# Fitting a nanobody to a PIN-family toxin

An arginine projects from one helix of this target, right beside a patch of leucines, so a binder meets charge and grease side by side. The protein is the PIN-family toxin component of a toxin-antitoxin system from the Terrabacteria group.

Target: MRVLIDTNILISALLFPSSVPARALLRAVSEDELVLCDQNIAELREVLRRKAPARLPAAEALLAELSYELIPAVVNTQKTIRDEKDQPILNAAVLYEVDAVVTGDKDFLSLGLARPRCLTAAQYLRKEW

Starting nanobody: DVQLVESGGGLVQAGGSLRVSCAASGRTRSIRFMGWFRQAPGKEREFVAAILWLFGNTYYADSVKGRFTISRDSAKNTVYLQMNSLKPEDTAVYYCAAITDIDSDDYDEPEEYDYWGQGTQVTVSS

Predicted complex (target, then binder):
């Protein structure tokens, strides 16, 4: 399955390598096909640059280690998410036929789409989703 | 499946240094931990060092802290054990091993390791 990992999942995995988000990232790499959106990567870098610049080398090392498909954020569709910055990520997931989005964002989790299915990291780690 | 091949063992004088390597192949994306264990004649296999593969955190047995360093080269799917200030009691067969269970954090328990190399002999002369 093609699984998109959201920015906050990447941050949590980096900060807490034994956490549920970190295990979700490992499963996406090992058992599925990891997909990352360019906007999520840019957000990861910007958050770390401003709030935890000492972690930026570790984030770049992690990105270099990951095997993933990179997809571009997609603008110019009807808004279906309250947070405008997240609509391009959803659009990309739909256009590039992502099967699941792993996120903590309630706006994604409440959409009820069949594809992509929006899941928490804990839900994704369950084998019956 | 993951295949593990150790290399770099040999004879070294006490106080010397040696680096052993472990090349991983196969389903290396599934690796959670890579570890080094050792077994001296007549003794049980003991934990030496481990690395959390994706994130790079390292862990050491107390007996080797400050003397041994585990590291990785992800481009080569290879883990290294740099052994400095070697003592005769470090003499053993050194085994590379891997955990692929994403739920395991028991990096110091040999029974948690799914895959094992054949071992490489390290002999430290007095």
């Amino acid at each position: 399955m093609r699984v998109l990992i959201d920015t906050n999942i990447l941050i949590s995995a980096l900060l807490f390598p034994s956490s549920v988000p970190a295990r979700a990232l490992l499963r996406a790499v090992s058992e599925d096909e990891l997909v990352l959106c360019d906007q999520n990567i840019a957000e990861l870098r910007e958050v770390l640059r401003r709030k935890a610049p000492a972690r930026l080398p570790a984030a770049e090392a992690l990105l270099a280690e990951l095997s993933y498909e990179l997809i571009p954020a997609v603008v110019n569709t009807q808004k279906t998410i309250r947070d405008e910055k997240d609509q391009p990520i959803l659009n990309a997931a739909v256009l590039y036929e992502v099967d699941a989005v792993v996120t903590g964002d309630k706006d994604f989790l409440s959409l009820g789409l069949a594809r992509p299915r929006c899941l928490t990291a804990a839900q994704y780690l369950r084998k019956e989703w | 499946d993951v295949q593990l091949v150790e290399s770099g063992g040999g004879l070294v004088q006490a106080g010397g240094s040696l680096r052993v390597s472990c090349a991983a192949s196969g389903r290396t994306r599934s690796i959670r931990f890579m570890g080094w264990f050792r077994q001296a004649p007549g003794k049980e296999r003991e934990f030496v060092a481990a690395i959390l593969w994706l994130f790079g955190n390292t862990y050491y047995a107390d007996s080797v802290k400050g003397r041994f360093t585990i590291s990785r080269d992800s481009a080569k799917n290879t883990v290294y054990l740099q052994m400095n200030s070697l003592k005769p009691e470090d003499t053993a067969v050194y085994y590379c091993a891997a955990i692929t269970d994403i739920d395991s954090d028991d990096y110091d328990e040999p029974e948690e390791y799914d895959y094992w190399g054949q071992g490489t002999q390290v002999t430290v002369s007095s």

Every structure and binding effect here is computed, not measured. Residues are numbered sequentially along each chain, not by an antibody scheme. Each design makes one substitution in the incumbent, the best binder so far.

## I to Y at position 102

Problem: The binder's I102, in CDR3, packs against target L26. Is tyrosine worth ordering: would it bind better or worse?

Solution: Far worse, by prediction. The design has no reliable pose. A bulky, polar-tipped ring may not fit where isoleucine does.

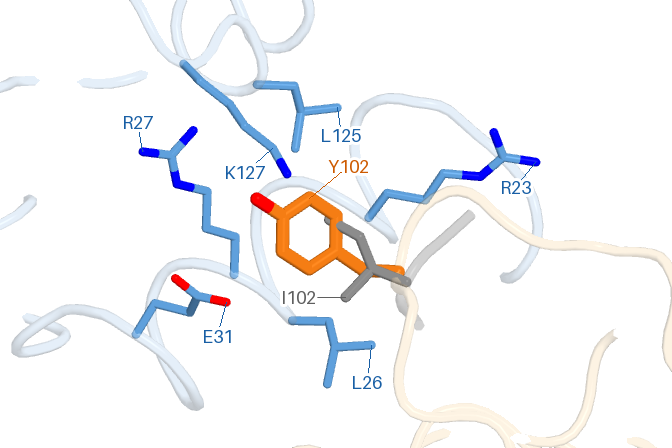
I to Y at position 102 near target R23, L26 and R27, with the old side chain gray, the new one orange and target residues blue. Dashes in these pictures mark polar contacts in a single prediction; the text goes by what most predictions agree on, which may be fewer bonds.

## R to H at position 29

Problem: In CDR1, R29 hydrogen-bonds to the backbone of target V29. True or false: histidine would boost affinity.

Solution: False; predicted affinity plunges. No convincing pose emerges, perhaps because histidine lacks arginine's reach.

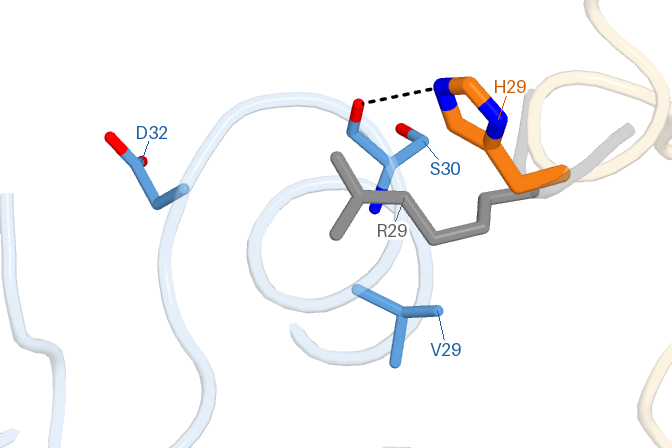
R to H at position 29, beside target V29, S30 and D32.

## L to P at position 54

Problem: L54, in CDR2, rests against target L62 and L66. Does binding get better or worse with proline?

Solution: Much worse, most likely. The model cannot place this binder confidently. Proline offers less nonpolar surface and may distort the loop.

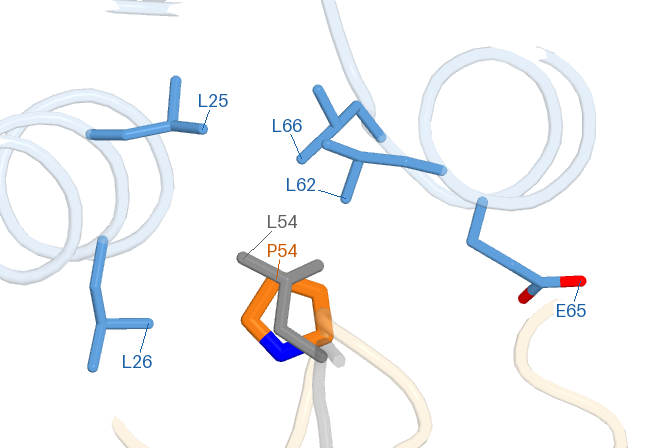
L to P at position 54, beside target L62, E65 and L66.

## S to Y at position 30

Problem: The binder's S30, in CDR1, only grazes the target's own S30. Is tyrosine likely to reinforce the interaction?

Solution: No, it is likely to undermine it badly. The pose is uncertain, and serine's faint contact doesn't explain the loss.

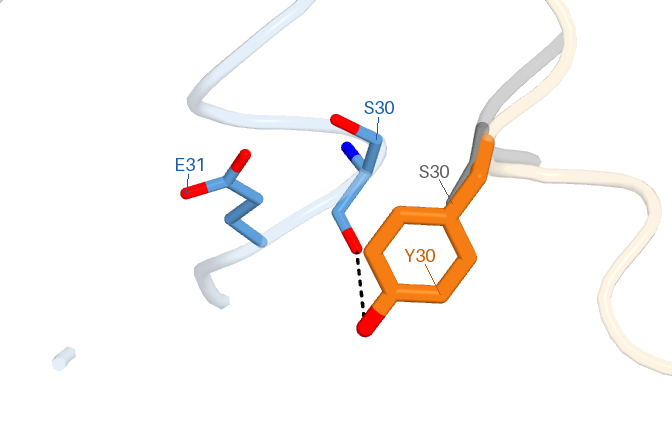
S to Y at position 30, beside target S30 and E31.

## L to I at position 54

Problem: Isoleucine is an isomer of the leucine touching target L62 and L66. Upgrade or downgrade?

Solution: A predicted downgrade, with no dependable pose. Branching next to the backbone may keep isoleucine from reaching the target's leucines as well.

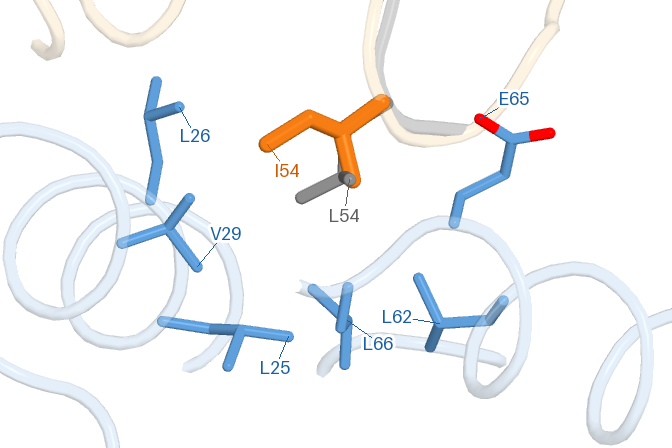
L to I at position 54, beside target L62, E65 and L66.

## F to V at position 55

Problem: CDR2's F55 nestles among target A13, P17, A22, L25 and L62. If I order valine there, should I expect better or worse binding?

Solution: Worse; predicted binding drops sharply. The design finds no settled pose. Valine is nonpolar but probably too small for this pocket.

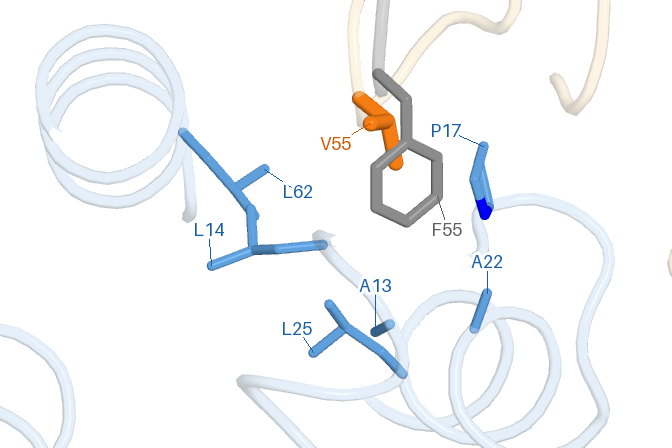
F to V at position 55, among target A13, P17, A22, L25 and L62.

## F to S at position 55

Problem: True or false: serine in place of the ring in that nonpolar pocket would raise affinity.

Solution: False; computed affinity falls steeply, and the pose is unreliable. Small, polar serine would presumably leave the pocket empty.

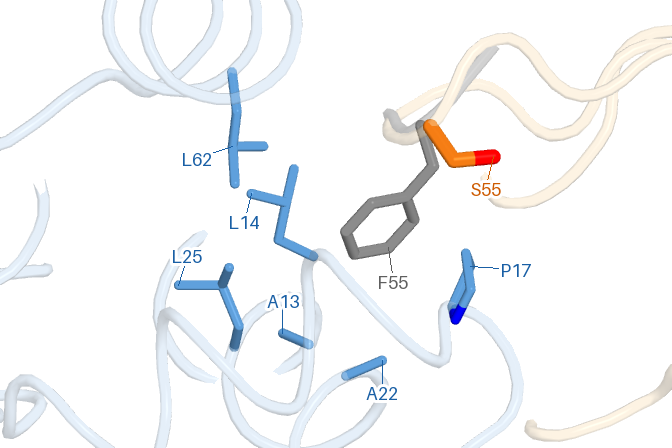
F to S at position 55, laid onto the incumbent's pose near target A13, P17 and A22.

## F to E at position 55

Problem: Does binding get worse or better if glutamate takes over F55's pocket?

Solution: Far worse, most likely, and no trustworthy pose appears. Burying a charge among nonpolar side chains is probably too costly.

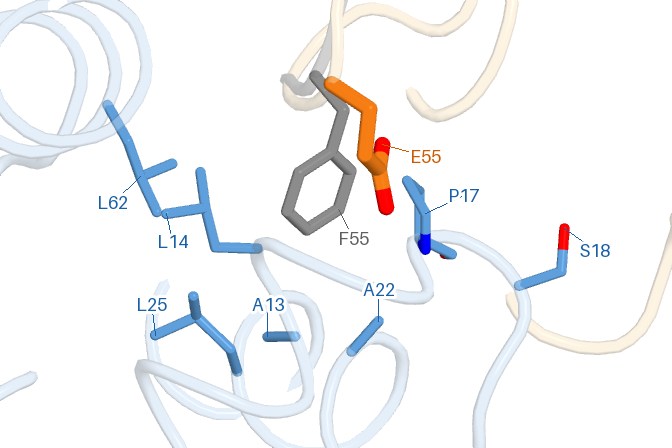
F to E at position 55, laid onto the incumbent's pose near target P17, S18 and A22.

## L to K at position 52

Problem: L52, in CDR2, leans on target P17. Is lysine likely to strengthen the interaction?

Solution: No, it is predicted to weaken it greatly. The binder's placement becomes uncertain. Proline's nonpolar ring likely suits leucine better than a charged chain.

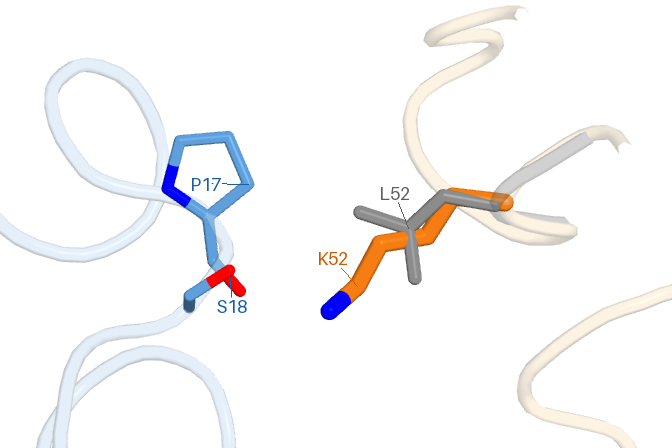
L to K at position 52, laid onto the incumbent's pose near target P17 and S18.

## F to W at position 55

Problem: Tryptophan replaces the phenyl ring lying between target A13, P17, A22, L25 and L62. Upgrade or downgrade?

Solution: A predicted upgrade, and the new incumbent. W55 packs against P17, A22 and L62, loses L25, and hydrogen-bonds to the A13 backbone. The binder's R32 also gains a hydrogen bond to the target's P17 backbone. Tryptophan seems to supply the aromatic bulk this pocket needs, plus a hydrogen-bond donor.

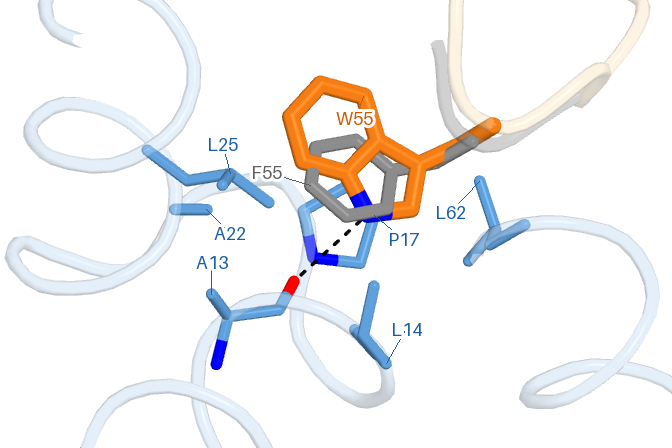
F to W at position 55, among target A13, L14, P17, A22 and L62.

## L to F at position 54

Problem: Next to W55, L54 touches target L62 and L66. Would ordering phenylalanine get me better or worse binding?

Solution: Better; predicted binding improves, and F54 joins W55 in the incumbent. The ring keeps both contacts and adds target L14 and E65, so wider nonpolar coverage is the likely reason.

Elsewhere, W55 gives up L62 and I102 picks up target R23. The binder's R29 trades its backbone hydrogen bond for one to target S67, while packing against V29.

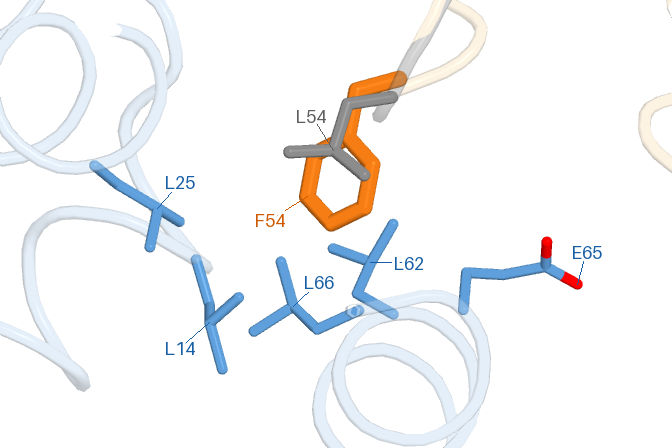
L to F at position 54, among target L14, L62, E65 and L66.

## F to H at position 54

Problem: F54 covers target L14, L62, E65 and L66. True or false: histidine would boost affinity.

Solution: False; modelled affinity drops a long way. H54 merely brushes target L26, L62, E65 and L66. W55 regains L62, but R29 loses target S67 and I102 loses R23. A smaller, polar ring seems a poor match for leucines.

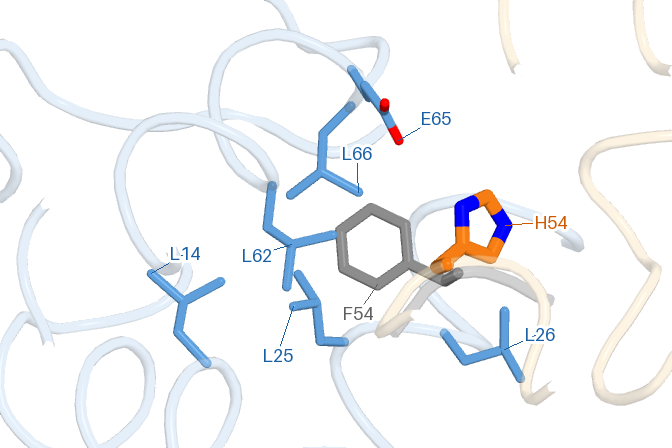
F to H at position 54, among target L14, L26, L62, E65 and L66.

## F to V at position 54

Problem: Does binding get better or worse with valine on F54's leucine-rich patch?

Solution: Much worse, most likely. V54 only skims target L26, L62 and L66, and the same R29 and I102 contacts vanish. Being nonpolar is apparently not enough without reach.

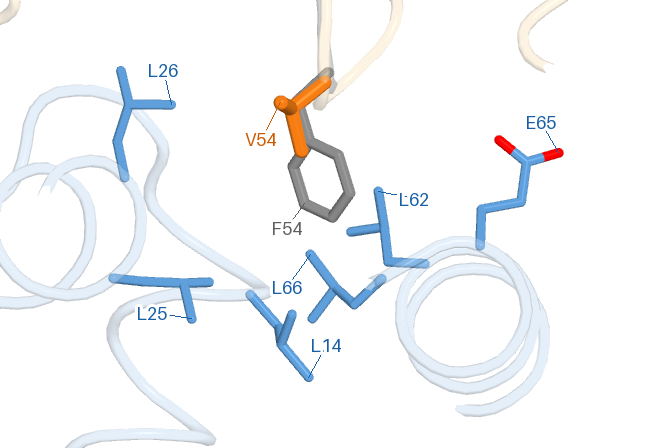
F to V at position 54, among target L14, L26, L62 and L66.

## R to S at position 29

Problem: The binder's R29 now lies against target V29 and hydrogen-bonds to S67. Is serine likely to reinforce the interaction?

Solution: No, it likely undermines it. S29 hardly reaches target L26, V29 and S30. D103 gains a salt bridge to target R23, but W55 loses a hydrogen bond to the L14 backbone. As with histidine, lost length may be to blame.

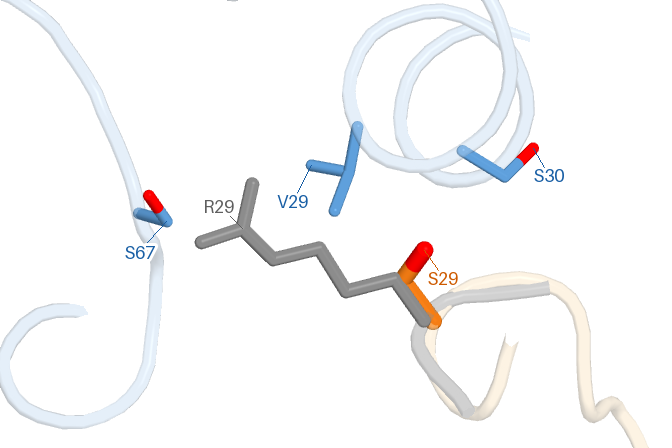
R to S at position 29, beside target V29, S30 and S67.

## D to M at position 103

Problem: CDR3's D103 forms a salt bridge with target R23 in the starting design, but only a backbone hydrogen bond in the incumbent. Is methionine an upgrade or a downgrade?

Solution: A predicted upgrade, so M103 is carried forward. It keeps the backbone bond and adds packing against R23, although I102 stops packing there and the binder's S74 loses its hydrogen bond to target E65. Methionine may suit arginine's nonpolar stem, while the binder's D105 answers the charge.

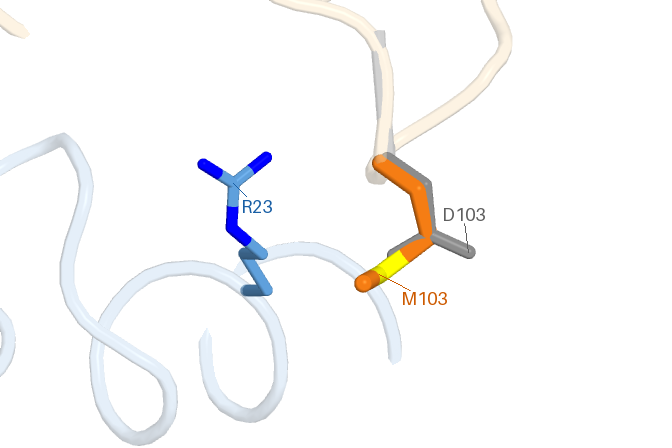
D to M at position 103, beside target R23.

## S to D at position 30

Problem: The binder's S30 still makes only glancing contact with target S30. Should I order aspartate: is binding better or worse?

Solution: Worse; predicted binding falls heavily. D30 touches just as lightly, and the binder's R29 gains packing against target S30. These contacts don't account for the drop.

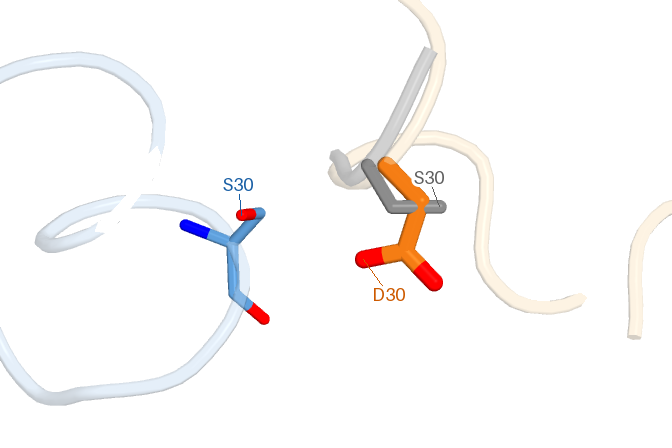
S to D at position 30, beside target S30.

## The resulting nanobody

The best design overall carries F54, W55 and M103. It is predicted to bind far better than the start, with a confidently modelled interface.

Final sequence: DVQLVESGGGLVQAGGSLRVSCAASGRTRSIRFMGWFRQAPGKEREFVAAILWFWGNTYYADSVKGRFTISRDSAKNTVYLQMNSLKPEDTAVYYCAAITDIMSDDYDEPEEYDYWGQGTQVTVSS

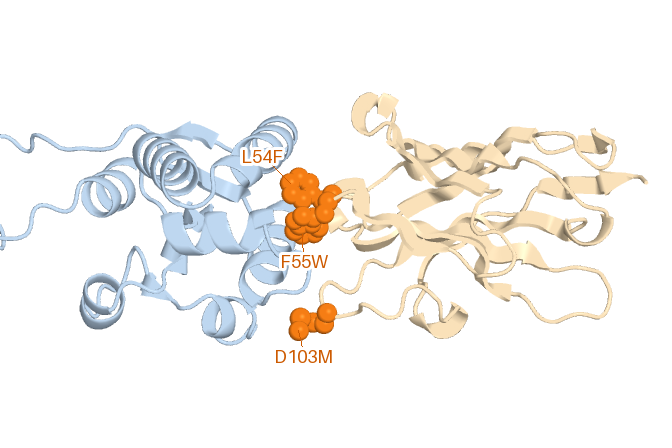
The final complex, with the target pale blue, the binder pale orange and the substituted side chains as orange spheres.

## What this target wants

The predictions favor two large aromatics in CDR2. Phenylalanine at 54 covers target L14, L62, E65 and L66. Tryptophan at 55 packs against target P17 and A22 and hydrogen-bonds to the A13 and L14 backbone. They disfavor proline, histidine, valine and isoleucine at 54, and small or charged side chains at 55.

Around that core, they favor nonpolar packing: leucine over lysine at 52 against target P17, isoleucine over tyrosine at 102 against L26, and methionine over aspartate at 103 against R23. The binder's D105 and R72 form salt bridges with target R23 and E65 respectively, though neither was varied.

In CDR1, they favor a long arginine at 29 over histidine or serine. They also favor leaving serine at 30, where tyrosine and aspartate are both predicted to cost a great deal despite how little that position touches.